Darcynin 1, from Actinomycetes, offers a binder a chemically mixed surface. Leucines and aromatic rings lie beside charged side chains and a strand with backbone groups available for hydrogen bonding. A partner has to cover the greasy parts while making up for the water it strips from the polar ones.

The target sequence is: MRYGIVLTCTVTPRWLALSREERDAMRAAHLDPVFAAYADRVRARFFDAEAFNGRFSDFAVLETDDLGAYYFLVEALRDTPLVSEGHFVLGEVFLGVEDGFQAYQRALAEGAGSR

The starting design, a helical minibinder of 75 residues, is: SDDERERRNLRVFIRALDRLKKSRRQLAEAEENGASDEEIQRIRNEISSLLQLILALIFSGDSDEFARAYRRAQQ

Predicted starting complex, target first:
């Protein structure tokens, strides 16, 4: 079963006070390795969103069939200085099942239930 | 293997339940202490994230096994 997850986050004044070079170094040292460690199980795409709303600055779209891997990825993110030292604040999560209604209808028709 | 993934997901389920309990306590303390709206919303977002993960695990897993794990975590 394939899950889609939208994870929002907001960069803080502490992050914005860094130079571009410092921000690049922080991403390379702490963000990129976390997503690379789970890349075989969690596909991730990142989107800048600050120009389009006032609630969050960024979001990631994650796809996985392994919810445990997703959970450990988020725990690893929380342990980075990016989160623990307040450069990023993790926001809302929206979790869903890809084509969940169609999968449910197929299961009913194929005898998971005779109804 | 699928069995190893299920065992890991049961452990994740138990950890998520424990973290949910801690986050609910943290929310109650933050509200009592007059924390900022931003801090309260951050905690609520974490609670929501954990609930969505817990529900997804229940939906995808063996419901009897997860129900037993849930009861143990509530003790």
């Amino acid at each position: 079963m394939r899950y889609g997850i939208v994870l929002t986050c907001t960069v803080t004044p502490r992050w914005l006070a860094l130079s571009r070079e410092e921000r690049d170094a922080m991403r390379a040292a702490h963000l990129d390795p976390v997503f690379a460690a789970y890349a075989d199980r969690v596909r991730a795409r990142f989107f800048d969103a600050e120009a389009f709303n006032g609630r969050f600055s960024d979001f990631a779209v994650l796809e996985t069939d392994d919810l445990g891997a997703y959970y450990f990825l988020v725990e690893a993110l929380r342990d980075t200085p990016l989160v623990s030292e307040g450069h990023f604040v993790l926001g809302e999560v929206f979790l869903g099942v890809e084509d969940g209604f169609q999968a449910y209808q197929r299961a009913l028709a194929e005898g998971a239930g005779s109804r | 293997s699928d069995d190893e993934r299920e065992r890991r997901n049961l452990r994740v389920f138990i950890r998520a339940l424990d973290r949910l309990k801690k986050s609910r306590r943290q929310l109650a303390e933050a509200e009592e202490n007059g924390a900022s709206d931003e801090e309260i919303q951050r905690i609520r977002n974490e609670i929501s994230s954990l609930l969505q993960l817990i529900l997804a695990l229940i939906f995808s897993g063996d419901s009897d096994e997860f129900a037993r794990a849930y009861r143990r975590a509530q003790q």

Nothing here has been assayed; all structures and effects on binding are a model's predictions.

The binder's first helix lays Val12 against target Gly68, Tyr71 and Phe72, with arginines reaching to nearby acids. Its second helix covers target Leu67 and follows the strand through Val93 and Leu95. Every change below is in the binder, and each candidate is built on the running best and compared with it.

The first candidate is p.Ser60Glu, at a second-helix serine that only grazes target Tyr3. Predicted binding is improved, making this the running best. The longer glutamate rests against Tyr3 and hydrogen-bonds to it, which probably explains the gain. Binder Arg5 also picks up a salt bridge to target Asp66.

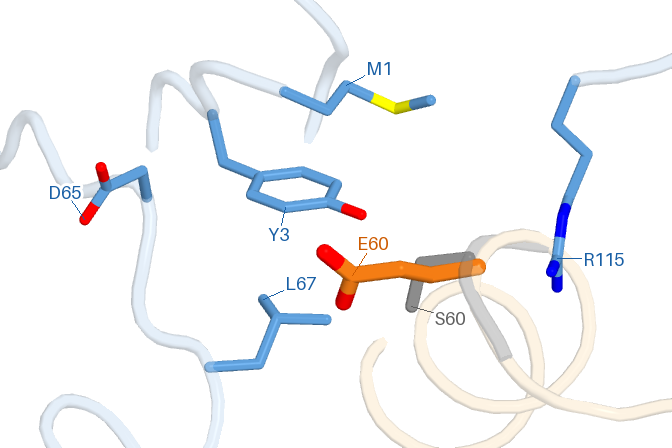
The p.Ser60Glu change near target Met1, Tyr3 and Leu67, with the old side chain gray, the new one orange and target residues blue. These views use one predicted model apiece and draw its polar contacts as dashes; the description keeps to bonds found in a majority of the models.

Next, p.Arg5Gly/p.Arg19Leu replaces two first-helix arginines. Arg5 pairs with target Asp65 and Asp66 and bonds to the Asp65 backbone, while Arg19 pairs with target Glu75, close to Arg78. The predicted loss is large, and the candidate is dropped. The model cannot place it reliably, plausibly because salt bridges vanish and glycine loosens the helix.

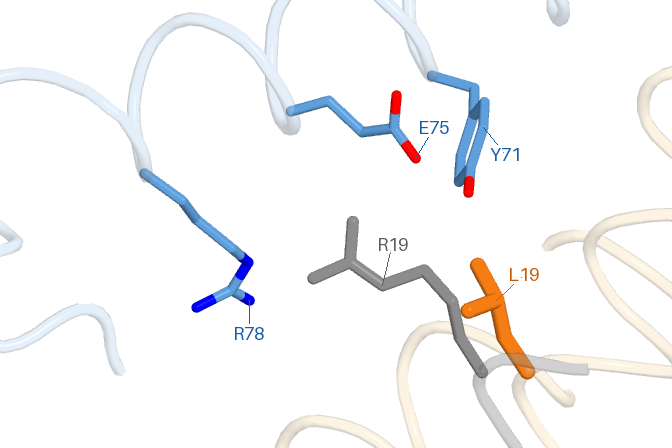
The p.Arg19Leu change beside target Tyr71, Glu75 and Arg78.

With p.Phe59Leu, a second-helix ring lying against target Met1 becomes a smaller aliphatic group. Predicted binding is essentially unchanged, so the running best stands. Leucine finds no lasting partner, suggesting that the Met1 contact matters little, though binder Arg15 also gains contact with target Phe72.

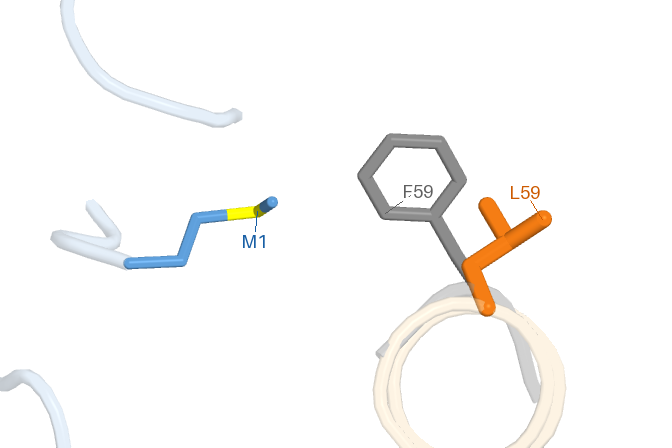
The p.Phe59Leu change beside target Met1.

The pair p.Ala56Trp/p.Glu60Asp alters an alanine nestled against target Leu67 and Leu95, and the glutamate bonded to target Tyr3. Predicted binding is sharply reduced, and neither change is kept. No dependable docking emerges. Tryptophan may be too bulky and aspartate too short, but their effects cannot be separated.

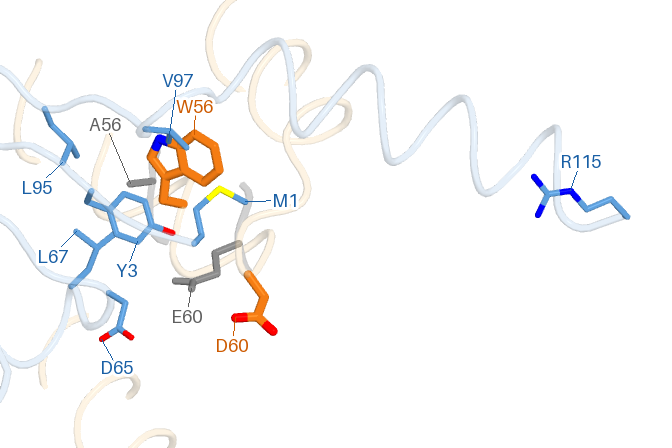
The p.Ala56Trp/p.Glu60Asp changes among target Tyr3, Leu67 and Leu95.

In p.Arg11Val/p.Ser48Asn/p.Phe59Leu, only the phenylalanine starts with a consistent partner, target Met1. This candidate is predicted to bind more weakly and is set aside. None of the new residues holds onto the target, and binder Arg5 loses its bridge to target Asp66. Since p.Phe59Leu alone is neutral, suspicion falls on valine and asparagine, both relatively poor helix formers.

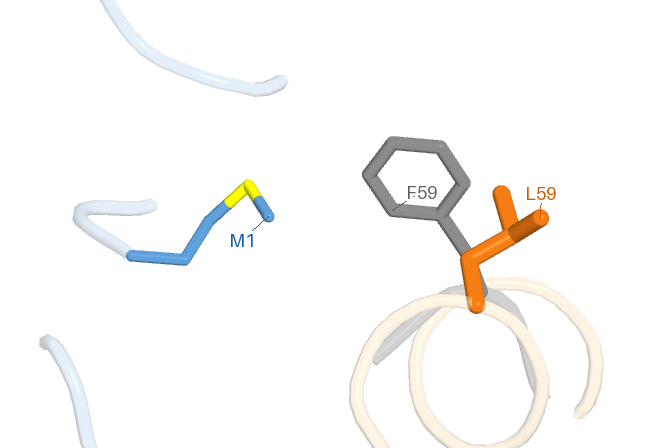
The p.Phe59Leu part of the triple change, with target Met1.

On the third helix, p.Arg68Glu reverses a charge that makes no regular contact with the target. Predicted binding is about the same, and the change is not adopted. Glutamate likewise stays out of the interface, which probably explains the indifference.

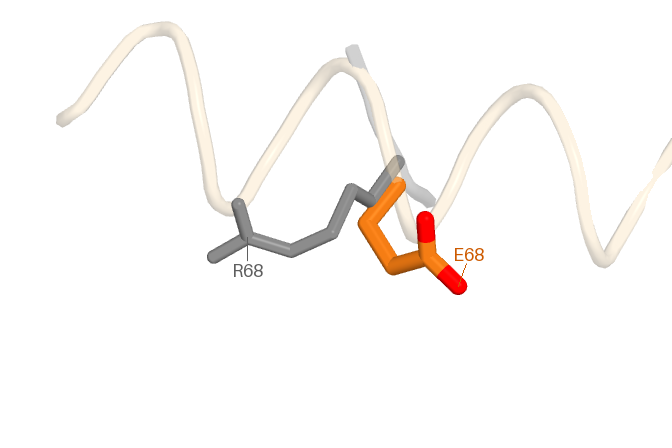
The p.Arg68Glu change, with no target residue near enough to draw.

Back on the first helix, p.Arg15Asn shortens a side chain that leans on target Tyr71. The result is a predicted loss, so arginine stays. Asparagine still touches the ring and even adds a hydrogen bond to Tyr71. The contacts do not explain the loss, though weaker helix formation might.

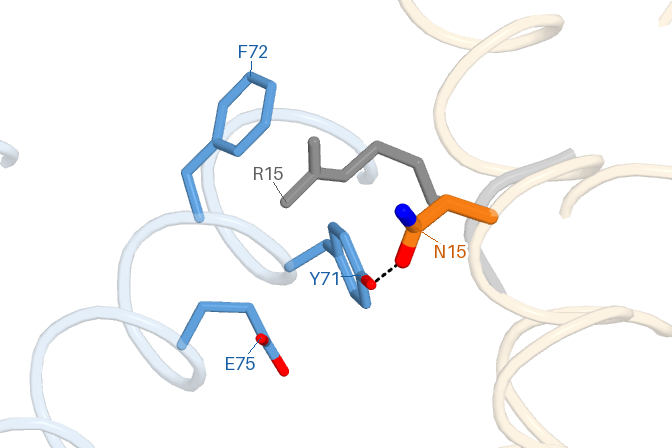
The p.Arg15Asn change with target Tyr71, Phe72 and Glu75.

The change p.Gln52Asn trims a second-helix glutamine that hydrogen-bonds to the backbone of target Val93 and Leu95 and lies against Leu95. Predicted binding is reduced, and glutamine is retained. Asparagine keeps only the Val93 bond, apparently lacking the reach to span the strand. Binder Arg15 also slips off target Tyr71, and binder Ala56 off target Leu67.

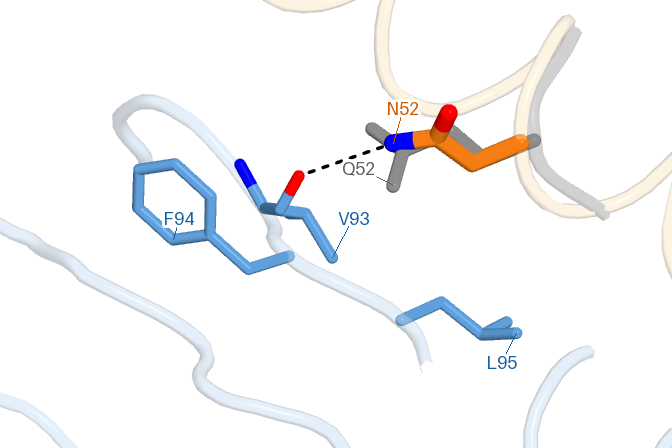
The p.Gln52Asn change along target Val93, Phe94 and Leu95.

Three positions move in p.Arg19Val/p.Glu46Gln/p.Leu53Arg. Arg19 pairs with target Glu75, Glu46 brushes target Arg78, and Leu53 sits on target Leu67 and Tyr71. A large predicted loss rules the candidate out. Its placement is uncertain, but forcing a charge into a hydrophobic patch and removing a salt bridge could both contribute.

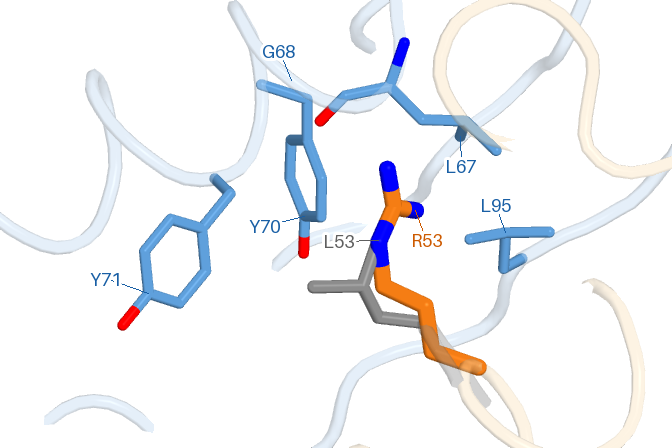
The p.Leu53Arg change, overlaid on the earlier design's pose, near target Leu67, Tyr70 and Tyr71.

With p.Arg15His, the arginine resting on target Tyr71 gives way to a small ring. Predicted binding is effectively unchanged, and arginine remains. Histidine touches and hydrogen-bonds to Tyr71 just as asparagine does, so that bond seems not to decide the outcome.

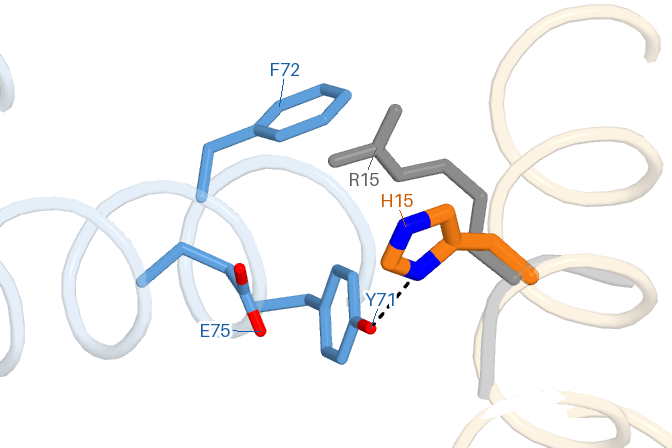
The p.Arg15His change with target Tyr71, Phe72 and Glu75.

The change p.Leu53Ile reshapes the side chain covering target Leu67 and Tyr71. Predicted binding holds level, leaving leucine in place. Isoleucine keeps both partners and adds target Tyr70, while binder Ala56 loses touch with target Leu95, perhaps an even trade.

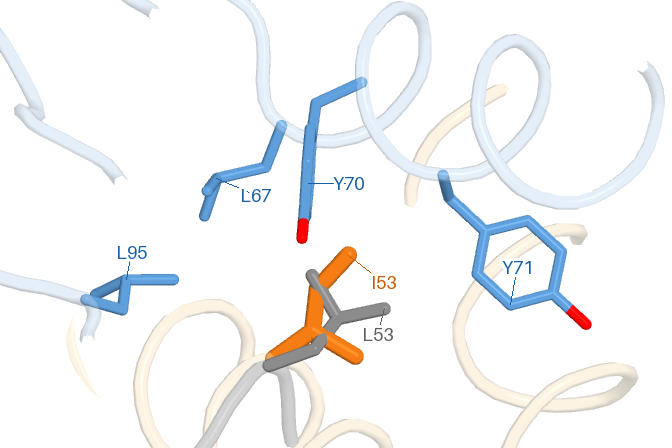
The p.Leu53Ile change among target Leu67, Tyr70, Tyr71 and Leu95.

In the loop after the second helix, p.Gly61Ser replaces a glycine with no settled target contact. It brings a predicted gain and joins the running best. Serine has no such contact either, and binder Arg5 loses its bridge to target Asp66, so the interface offers no explanation. A less flexible loop is one possibility.

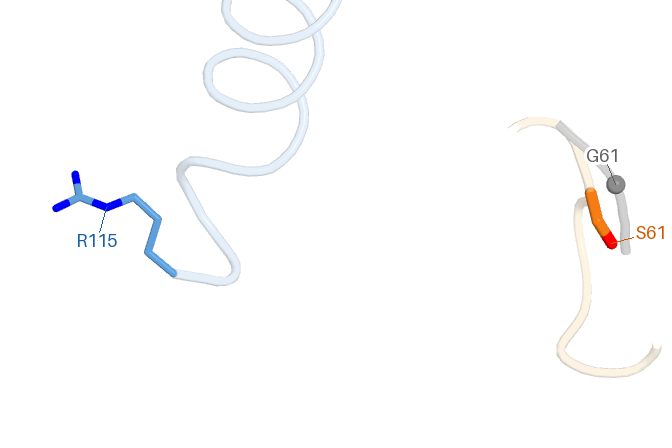
The p.Gly61Ser change with target Arg115.

Then comes p.Arg8Asn/p.Ile40Val. Arg8, on the first helix, pairs with target Asp66 and touches Phe72, but also lies near the target's positive Arg41; binder Ile40 has no regular partner. The candidate is predicted to bind more tightly, and both changes carry forward. Asn8 only skims target Asp66, Gly68 and Phe72, and Val40 remains outside the interface. Binder Arg5 regains its bridge to target Asp66, while binder Arg15 meets target Phe72. Relief of charge repulsion may help, though neither change is tested alone.

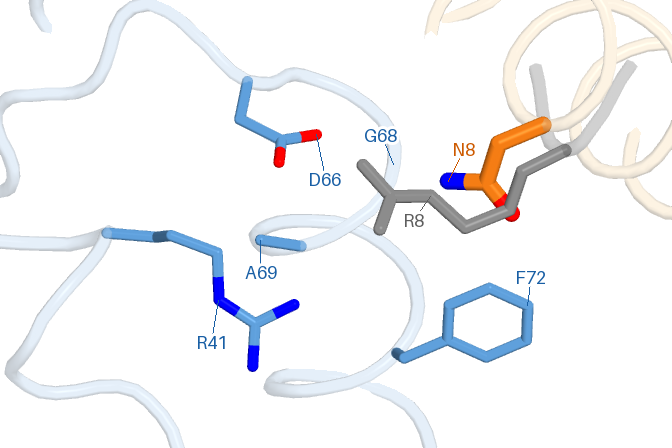
The p.Arg8Asn change near target Arg41, Asp66 and Phe72.

In p.Ser49Ala/p.Phe59Leu/p.Ala73Ser, Ser49 starts against target Val93, Phe59 against target Met1 and Val97, and third-helix Ala73 without a firm contact. Predicted binding is improved, and all three enter the running best. Ala49 still meets target Val93, whereas Leu59 and Ser73 make no lasting contact. Alanine may suit both the helix and its nonpolar neighbor, but the credit belongs to the set.

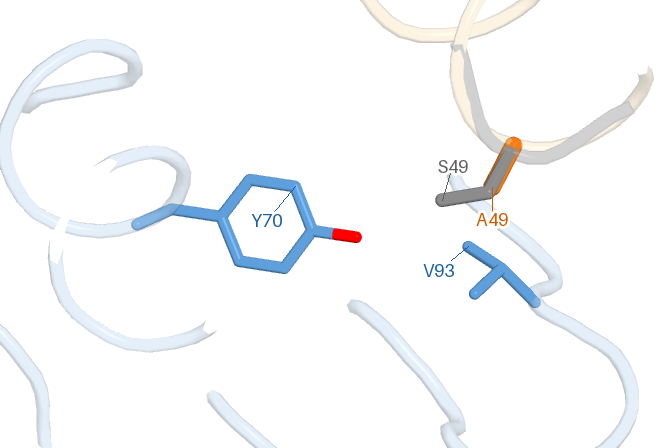
The p.Ser49Ala change with target Tyr70 and Val93.

The change p.Leu53Trp puts a large ring where leucine meets target Leu67 and Tyr71. Predicted binding is reduced, so leucine stays. Tryptophan keeps those partners, reaches target Tyr70 and bonds to the Leu67 backbone. Binder Ala16 gains target Tyr71, but binder Val12 loses target Gly68, and binder Arg15 leaves target Tyr71 and Phe72. The extra bulk seems to displace the first helix.

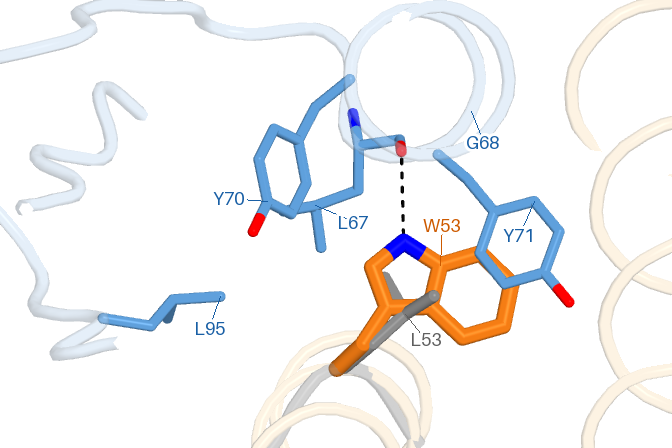
The p.Leu53Trp change among target Leu67, Gly68, Tyr70 and Tyr71.

The pair p.Arg15Trp/p.Glu60Leu replaces the arginine lying across target Tyr71 and Phe72 and the glutamate bonded to target Tyr3. It is predicted to bind far more weakly and is discarded. The model settles on no trustworthy complex. Leucine's side chain cannot supply the hydrogen bond, and tryptophan may crowd the target's rings; either could be responsible.

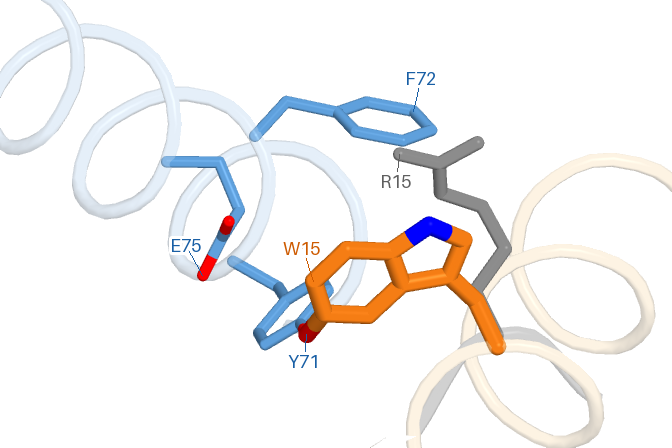
The p.Arg15Trp change with target Tyr71, Phe72 and Glu75.

The overall best carries p.Arg8Asn/p.Ile40Val/p.Ser49Ala/p.Phe59Leu/p.Ser60Glu/p.Gly61Ser/p.Ala73Ser. It shows a large predicted gain over the start, with a confidently modelled interface.

Its sequence is: SDDERERNNLRVFIRALDRLKKSRRQLAEAEENGASDEEVQRIRNEISALLQLILALILESDSDEFARAYRRSQQ

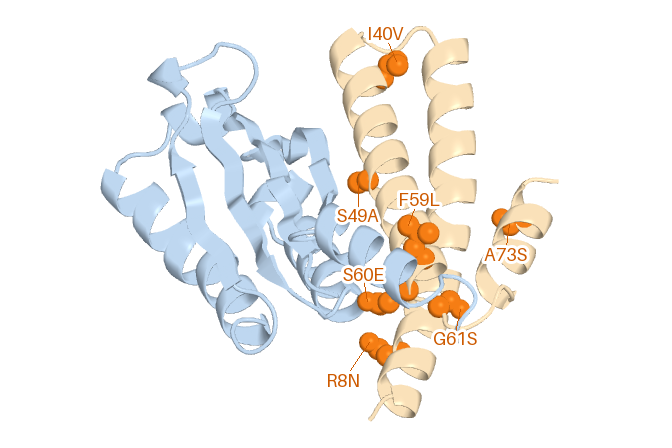
The whole final complex, with the target pale blue, the binder pale orange and side chains that differ from the start as orange spheres.

For this target, the predictions favor a center of modestly sized hydrophobic side chains. Binder Val12, Ala49, Ala56, Leu57 and leucine or isoleucine at 53 together cover target Leu67, Tyr71, Phe72, Val93 and Leu95. Around them belong polar groups with enough reach: glutamine at binder position 52 for the target's strand backbone, and glutamate at 60 for target Tyr3. Arginine or histidine serves at binder position 15, and 59 needs no ring.

Binder Arg5 and Arg19, facing target Asp65 and Glu75, appear worth keeping, while a neutral residue at 8 may suit the nearby target Arg41, although this evidence comes from combined changes. Serine is preferred to glycine at binder loop position 61. The predictions argue against asparagine at binder positions 15 and 52 and tryptophan at 53, and, less directly, against charge at 53, bulk at 56, or a shorter or nonpolar side chain at 60.